Tuning a minibinder against a RES domain-containing protein

A phenylalanine on a loop is the landmark of this site on the target, a RES domain-containing protein. Acidic residues lie close to it, and the binder, a 90-residue minibinder, began with its third helix set against the ring.

Target sequence: MDTAVLAQMLDETFDHAVVHHGYTNYMRDYEVIVYATADPRTGIAPSHLRYLFRYCVEARCETSVPAETWRVSLDDRLIDHETGVDLDGYVWGVKWHALYPGAKLLSKSEATRRWSQALGIDFHEVRIETNAHNVTLLFSDLQVSEVPVGYAPFVTE

Starting binder: GVKYDVSALKDSEVREFFLEVVREANERYGNSLSEEEMEDLAELLAYRHKINKKPIIVTDEYKEALAKKIRRLLEEREKNGSESILIFFR

Computed backbone of the complex, before any changes:
């Protein structure tokens, strides 16, 4: 897939929200479900976009929440916004995690080159930064599609 | 709580916060949004903050991404005449 096309597709994630991320149920590909909103003055309805990272040979995920915030964030009431909003700590129960600055296509690494040579297809590396998690994926192809409410339990109104 | 969480700001303060962020991104990277367009964009960013109930960490990387998005909005506006930039920001 052309690097310029990939970069443009990933730039469209800016300032949206992640609803879900993980390997698909068949565990070869990695999906990120994005809640995309438009200004209500436009009349354009929000949508859920499925970013499917195909042939995902590596997924790394780490917290973007600092250790001192984690220390005060162990209370299970923080996993529900209603019970956690007035507590000290990170409220895990907010519905979505903000993409800040979003998804960025990285320069080719030694790992992407090794995988490209091993499999004979082109590999890329993306960094997806949110207010809760940072995800790095090594993959070969990206497909973006709209999914309806009810596509999965985490795709709601 | 989270050091960069702007959730403690009143709604009017959130809008003004994003207006300053938009103004900086517009000026730093040589983009040419009008004052009205900057206000419209700031209102959109504030709206998204509210509906997503999210802490916001504004870094140089965020401002660079915003500036790149602004450049694209201006390009789309030019291709399509004098339409609002909001319809191109999704």
């Amino acid at each position: 897939m052309d690097t310029a096309v990939l970069a443009q597709m990933l730039d469209e994630t800016f300032d949206h929200a992640v609803v879900h991320h993980g390997y698909t149920n068949y565990m070869r590909d990695y999906e990120v479900i994005v809640y995309a909103t438009a200004d209500p003055r436009t009349g354009i309805a929000p949508s859920h976009l499925r970013y499917l990272f195909r042939y995902c040979v590596e997924a790394r995920c780490e917290t973007s929440v600092p250790a001192e915030t984690w220390r005060v964030s162990l209370d299970d009431r923080l996993i529900d916004h209603e019970t956690g909003v007035d507590l000290d700590g990170y409220v895990w129960g907010v519905k979505w995690h903000a993409l800040y600055p979003g998804a960025k296509l990285l320069s080719k690494s030694e790992a992407t080159r090794r995988w490209s040579q091993a499999l004979g297809i082109d590999f890329h590396e993306v960094r997806i930064e949110t207010n809760a998690h940072n995800v790095t994926l090594l993959f070969s192809d990206l497909q973006v599609s709209e999914v309806p409410v009810g596509y999965a339990p985490f795709v709601t109104e | 709580g989270v050091k960069y969480d702007v959730s403690a700001l009143k709604d009017s303060e959130v809008r003004e916060f994003f207006l300053e962020v938009v103004r900086e991104a517009n000026e730093r990277y040589g983009n040419s949004l009008s004052e009205e367009e900057m206000e419209d964009l700031a209102e959109l960013l504030a709206y998204r903050h509210k509906i997503n109930k999210k802490p916001i960490i504004v870094t140089d990387e965020y401002k660079e991404a915003l500036a790149k998005k602004i450049r694209r909005l201006l390009e789309e506006r030019e291709k399509n005449g004098s339409e609002s930039i909001l319809i191109f920001f999704r």

All structures and binding outcomes here were computed, and none was measured in an experiment.

At the start, binder Tyr62, Ala65, Leu66 and Phe89 surrounded that phenylalanine, target Phe14. Binder Arg48 and Lys54 formed salt bridges with target Asp15, binder Asp40 and Glu43 paired with target Arg41, and basic residues of the third helix met target Asp11 and Glu12. Every mutation below was made in the binder, each time on the best design so far.

Versus the starting design, Ala65→Tyr/Leu66→Lys/Lys69→Ile/Leu86→Val was predicted to bind far worse. The mutant could not be placed reliably, so only the old contacts offer clues. Ala65 and Leu66 had rested on target Phe14, Lys69 had paired with target Glu12, and Leu86 had touched target Asp39. Adding bulk and charge around the ring while deleting a salt bridge may have been too much.

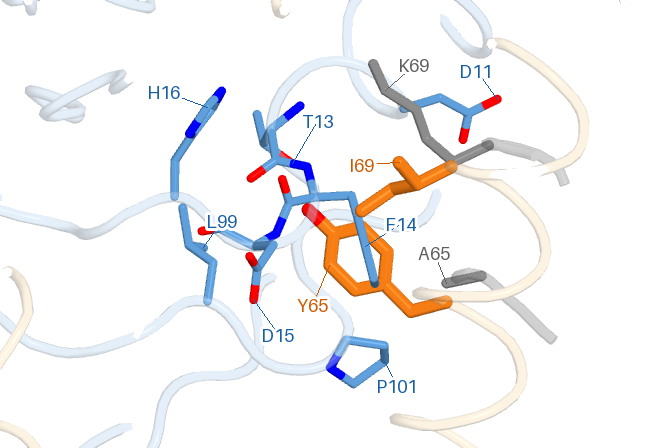
Ala65→Tyr and Lys69→Ile laid onto the earlier pose near target Asp11, Phe14 and Pro101, with old side chains gray, new ones orange and target residues blue. In every panel, a dashed line is a polar contact in that particular model; a bond that most other predictions lack is treated as absent in the text.

Scoring Val2→Ser/Asn52→Glu/Phe89→Trp/Arg90→Tyr suggested much poorer binding, with no dependable model of the complex. Phe89 had lain against target Phe14, and Arg90 had hydrogen-bonded to target His16 and Ser47. Larger rings may not have fitted there, though the new charge at position 52 could also have mattered. The starting design stayed.

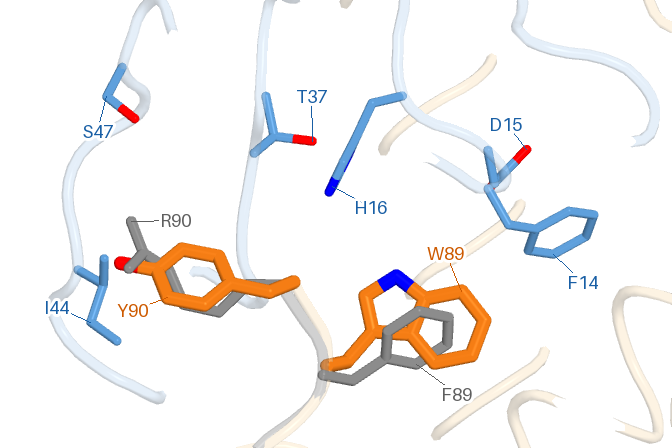
Arg90→Tyr and Phe89→Trp beside target Phe14, His16, Ile44 and Ser47.

Next came Leu44→Gln/Lys53→Gln/Ile87→Lys, which diminished predicted binding. Gln44 kept the leucine's contact with target Asp39 and added a hydrogen bond to its backbone. However, Lys87 gave up the isoleucine's packing against target Thr42, and binder Asp40 and Glu43 lost part of their hold on target Arg41. The new bond apparently did not repay those losses, and the mutant was dropped.

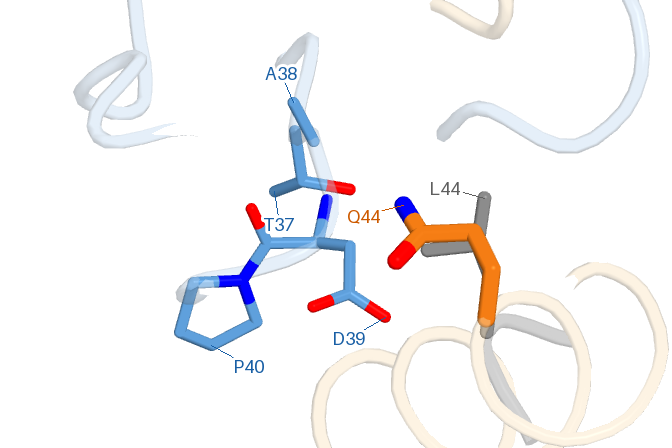
Leu44→Gln beside target Thr37, Ala38, Asp39 and Pro40.

In the Ile51→Leu/Asn52→Phe/Glu61→Asp mutant, modelled recognition of the target was improved over the starting design. Asn52 had only grazed target Ala17, Tyr35 and Trp96, whereas Phe52 settled against them and against His16 and Thr37. A phenyl ring suits such an aromatic patch and is the likeliest cause, since Leu51 and Asp61 made only faint contacts, but it was not tested alone. All three mutations were carried forward.

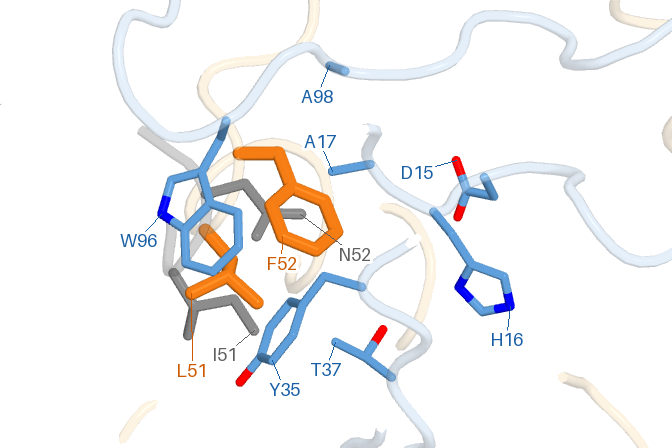
Asn52→Phe and Ile51→Leu among target His16, Ala17, Tyr35, Thr37 and Trp96.

The model's output for Arg48→Gly/Lys68→Arg/Arg72→Tyr was severely impaired binding. No trustworthy pose emerged. Arg48 had combined its salt bridge to target Asp15 with hydrogen bonds to the side chain and backbone of target Thr37, and Arg72 had paired with target Asp11. Removing both charges probably hurt, and glycine also tends to weaken a helix. Nothing was kept.

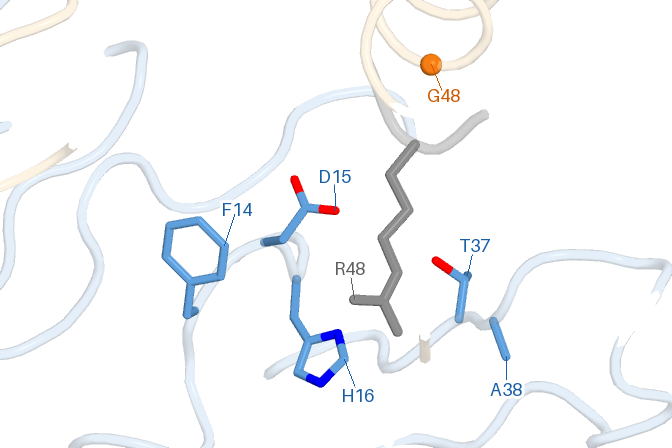
Arg48→Gly near target Asp15, His16 and Thr37.

With Arg48→Glu/Leu86→Asp/Arg90→Ile in the binder, affinity was expected to fall steeply. The binding mode was uncertain, but in the earlier pose Glu48 would face target Asp15, and Asp86 would replace a leucine lying on target Asp39. Repulsion between acids is a reasonable guess. This mutant was discarded too.

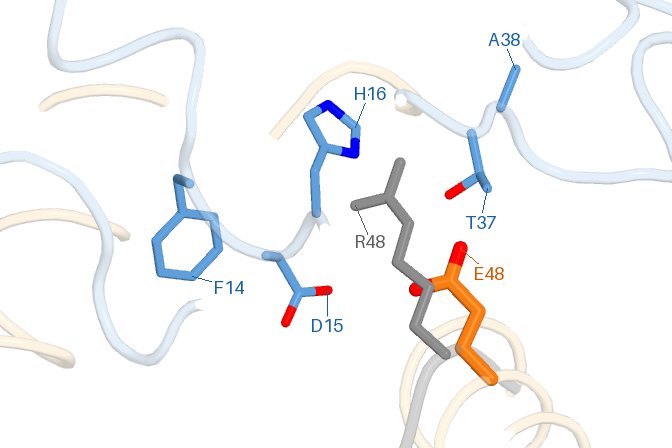
Arg48→Glu laid onto the earlier pose near target Asp15 and Thr37.

Versus the best design so far, Arg48→Gln/Ile57→Trp/Ala65→Ile/Leu86→Glu was computed to bind far worse and was set aside. It found no convincing position on the target. Glutamine can donate hydrogen bonds but cannot replace the salt bridge to target Asp15. Ile65 may also have crowded target Phe14 and Pro101, while Glu86 would again put an acid near target Asp39.

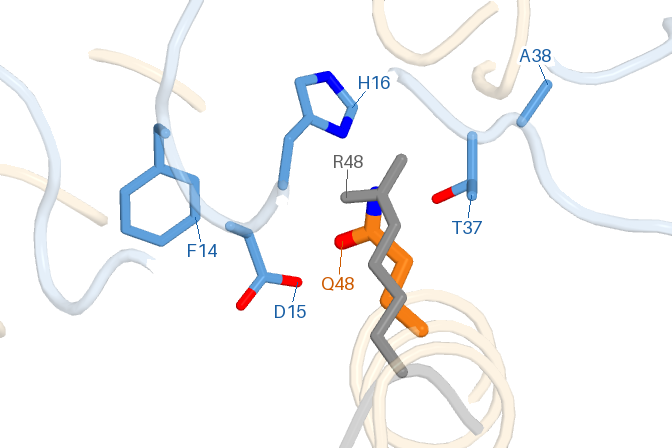
Arg48→Gln superimposed on the earlier pose, with target Phe14, Asp15 and Thr37.

Scoring Arg28→Glu/Asn31→Leu/Tyr47→Trp/Ile57→Val suggested better binding. On the second helix, Tyr47 had covered target Pro40, and the broader tryptophan ring reached Thr37 as well. In the following loop, Ile57 had merely brushed target Tyr100, while Val57 packed against it and made a backbone hydrogen bond. Either change could explain the gain, whereas positions 28 and 31 had no lasting contact with the target. All four mutations were retained.

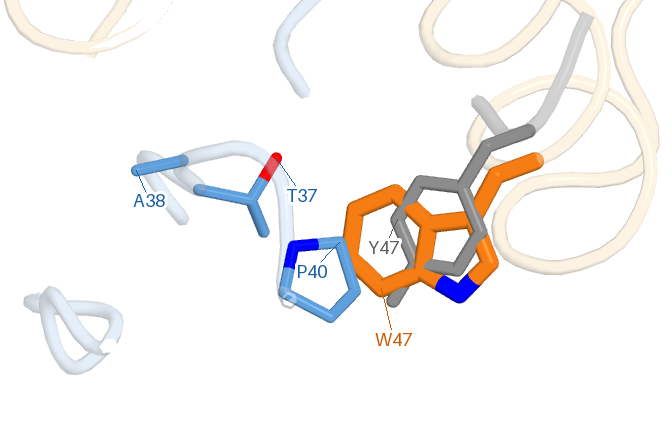
Tyr47→Trp beside target Thr37, Ala38 and Pro40.

Next came Ala25→Val/Lys53→Arg/Ile87→Leu, which enhanced predicted binding. Lys53 had only skimmed target Asn131, and Arg53 made a backbone hydrogen bond to it, perhaps because the binder's loop sat a little differently. Leu87 touched target Thr42 as isoleucine had, and Val25 stayed off the interface, so the contacts explain this result only partly. The mutant became the best design so far.

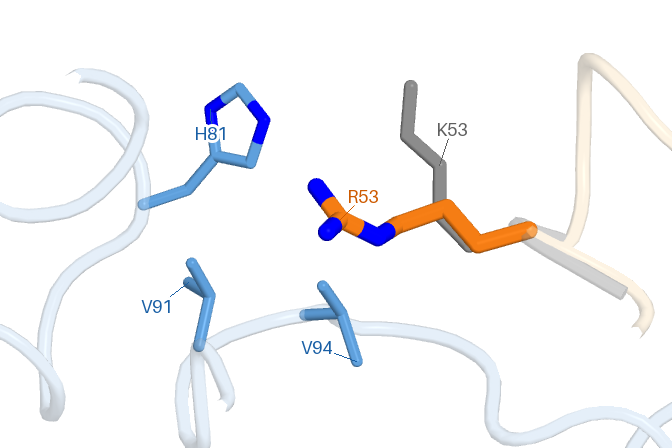
Lys53→Arg near target His81, Val91 and Val94.

In the Glu36→Lys/Asp61→Glu/Glu83→Lys mutant, predicted recognition was about equal to that of the best design so far. Neither charge reversal involved a steady target contact. Asp61 had by now formed a salt bridge with target Lys104, which Glu61 traded for a glancing touch on target Pro101, suggesting that the bridge contributed little. The mutations were not adopted.

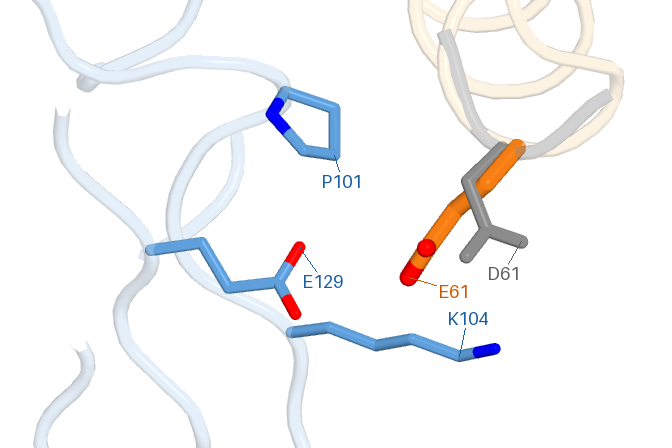
Asp61→Glu near target Pro101, Lys104 and Glu129.

For Glu43→Lys/Lys54→Leu/Leu66→Phe/Phe89→Arg, the model returned greatly impaired binding. Its placement was too uncertain to read new contacts. Judging from the old ones, Lys43 would confront target Arg41 with a like charge, Leu54 could not pair with target Asp15, and Arg89 would replace a ring beside target Phe14 with a charged group. Any of these might have contributed, and the mutant was rejected.

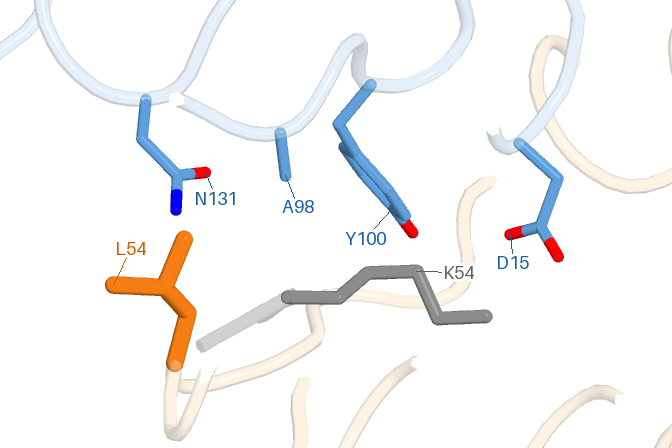
Lys54→Leu laid onto the earlier pose among target Asp15, Ala98, Tyr100 and Asn131.

With Phe52→Asn/Pro55→His/Ala65→Lys in the binder, affinity was expected to fall. Asn52 touched target Trp96 and hydrogen-bonded to its backbone, but lost the ring's packing against target His16, Ala17, Tyr35 and Ala98. His55 lacked proline's close fit to target Tyr100 and Asn131, and binder Lys54 lost its bridge to target Asp15. Lys65 stayed on target Phe14 and reached Pro101 and Gly102, evidently without compensating. The best design so far stood.

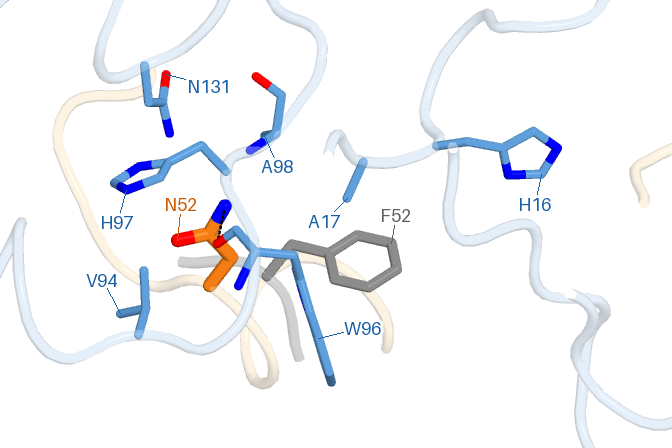
Phe52→Asn among target His16, Ala17, Trp96 and Ala98.

Versus the best design so far, Leu51→Ile/Val57→Met/Phe89→Tyr was predicted to bind far worse. Met57 preserved the backbone bond to target Tyr100, but Ile51 loosened from target Trp96, and Tyr89 from target Phe14 and Asp15. Binder Lys69 also lost its bridge to target Glu12. The added hydroxyl or the altered branching may have spoiled a close fit, conservative as both swaps look. None of the changes was kept.

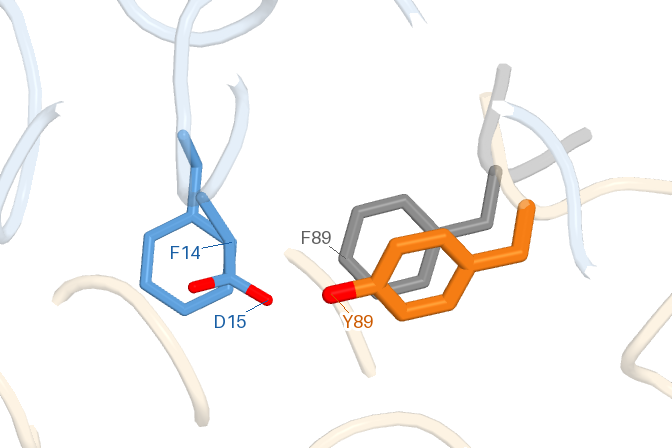
Phe89→Tyr beside target Phe14 and Asp15.

Scoring Trp47→Ile/Arg53→Met/Arg90→Phe suggested much poorer binding. Ile47 held target Pro40 but not Thr37, Met53 lacked the backbone bond to target Asn131, and Phe90 held target Ala38 but not Ile44. Binder Leu51, Phe52 and Leu86 also shed contacts, so the cost was probably spread across the interface. The mutant went no further.

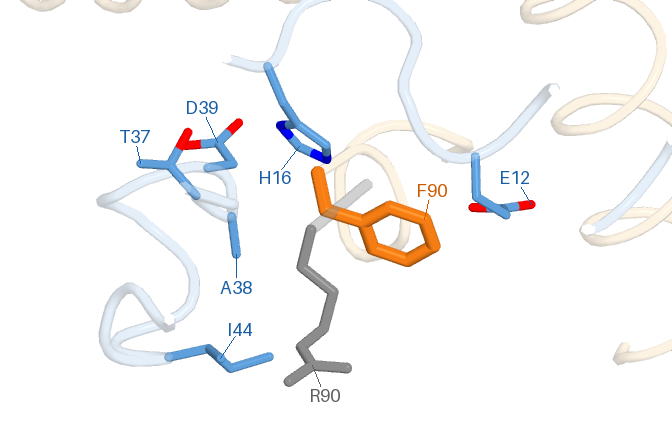
Arg90→Phe near target His16, Ala38, Asp39 and Ile44.

Next came Leu44→Phe/Trp47→Tyr/Leu51→Ile/Phe52→Asn, which sharply diminished modelled binding. Phe44 added target Ala38 to its contact with Asp39, while the other mutations restored starting residues. Tyr47 no longer reached target Thr37, Ile51 shifted from target Trp96 to Thr37, and Asn52 only skimmed the patch that phenylalanine had filled. This fits a need for large rings on the second helix, and the mutant was dropped.

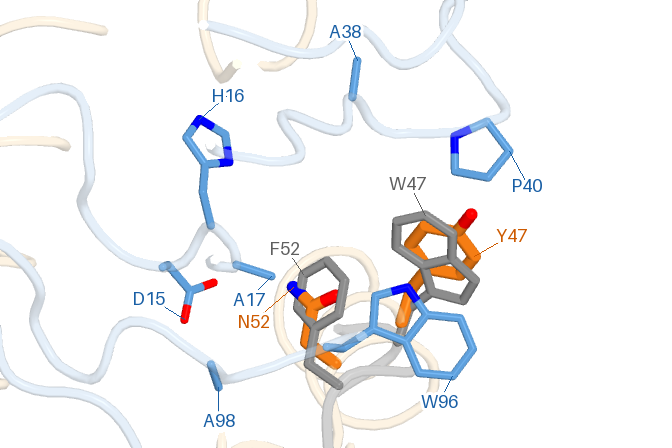
Phe52→Asn and Trp47→Tyr with target His16, Ala17, Pro40 and Trp96.

In the Trp47→Asn/Phe52→Arg/Asp61→Glu mutant, computed recognition was far poorer than in the best design so far. Asn47 lost steady contact with the target. Arg52 gained a salt bridge and a hydrogen bond with target Asp15 but left the aromatic residues behind. Glu61 again lost the bridge to target Lys104, which had seemed harmless earlier, so the missing rings are the likelier cause. These mutations were not retained.

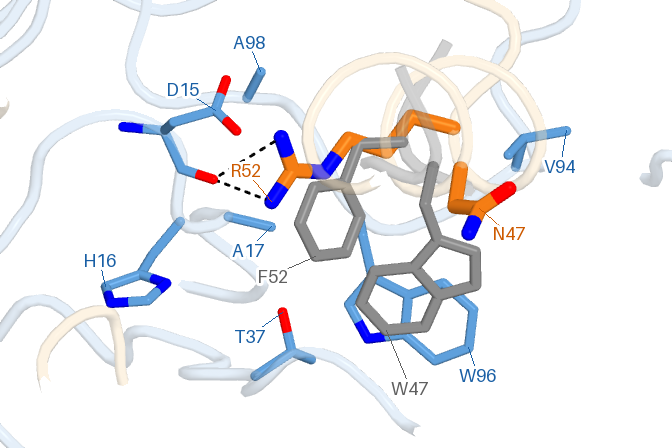
Phe52→Arg and Trp47→Asn with target Asp15, Thr37, Trp96 and Ala98.

The model's output for Trp47→Met/Arg48→Asn/Phe89→Ile was impaired binding. Met47 kept only target Pro40, and Ile89 moved from target Phe14 and Asp15 to Asp39, bonding backbone to backbone. Asn48 lost the salt bridge yet still hydrogen-bonded to target Asp15 and Thr37. A defined pose was therefore possible without arginine here, although this mutant was also left behind.

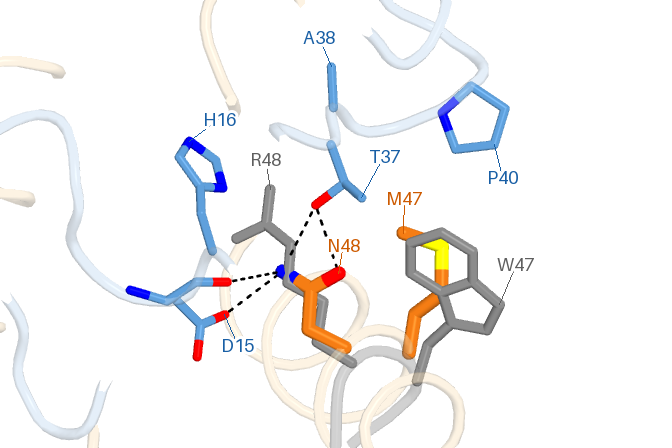
Arg48→Asn and Trp47→Met beside target Asp15, Thr37 and Pro40.

The overall best was the design completed by Ala25→Val/Lys53→Arg/Ile87→Leu, which also carried Ile51→Leu/Asn52→Phe/Glu61→Asp and Arg28→Glu/Asn31→Leu/Tyr47→Trp/Ile57→Val. It was predicted to bind far better than the start, with a confidently modelled interface.

Final binder: GVKYDVSALKDSEVREFFLEVVREVNEEYGLSLSEEEMEDLAELLAWRHKLFRKPIVVTDDYKEALAKKIRRLLEEREKNGSESILLFFR

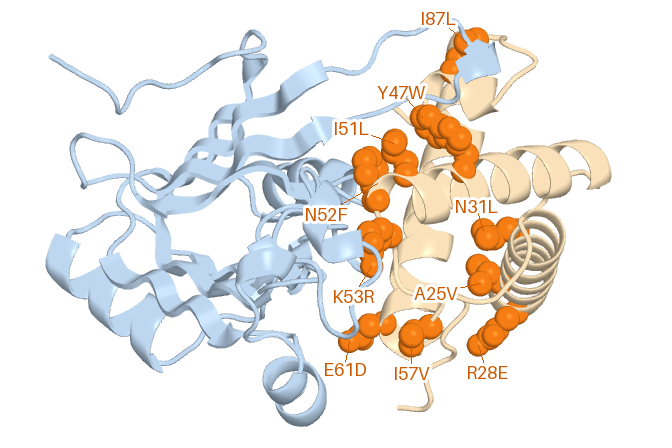
The whole final complex, with the target pale blue, the binder pale orange and side chains that differ from the start as orange spheres.

For this target, the predictions favor large aromatic side chains on the binder's second helix: phenylalanine at 52 for the patch around target Tyr35 and Trp96, and tryptophan at 47 across target Thr37 and Pro40, with Leu51 alongside. They favor complementary charges nearby, with binder Arg48 and Lys54 at target Asp15, acids at 40 and 43 for target Arg41, and lysines at 68 and 69 for target Asp11 and Glu12. Target Phe14 was best served by binder Tyr62, a small Ala65, Leu66 and Phe89. Backbone hydrogen bonds from binder positions 53 and 57 to target Asn131 and Tyr100, and leucines at 86 and 87 against target Asp39 and Thr42, rounded out the interface.

The predictions argue against setting like charges face to face, shrinking the rings at 47 and 52, replacing Arg48 or Phe89, and trading broad nonpolar packing for an extra polar bond. Since every mutant combined several changes, these preferences at single positions remain inferences.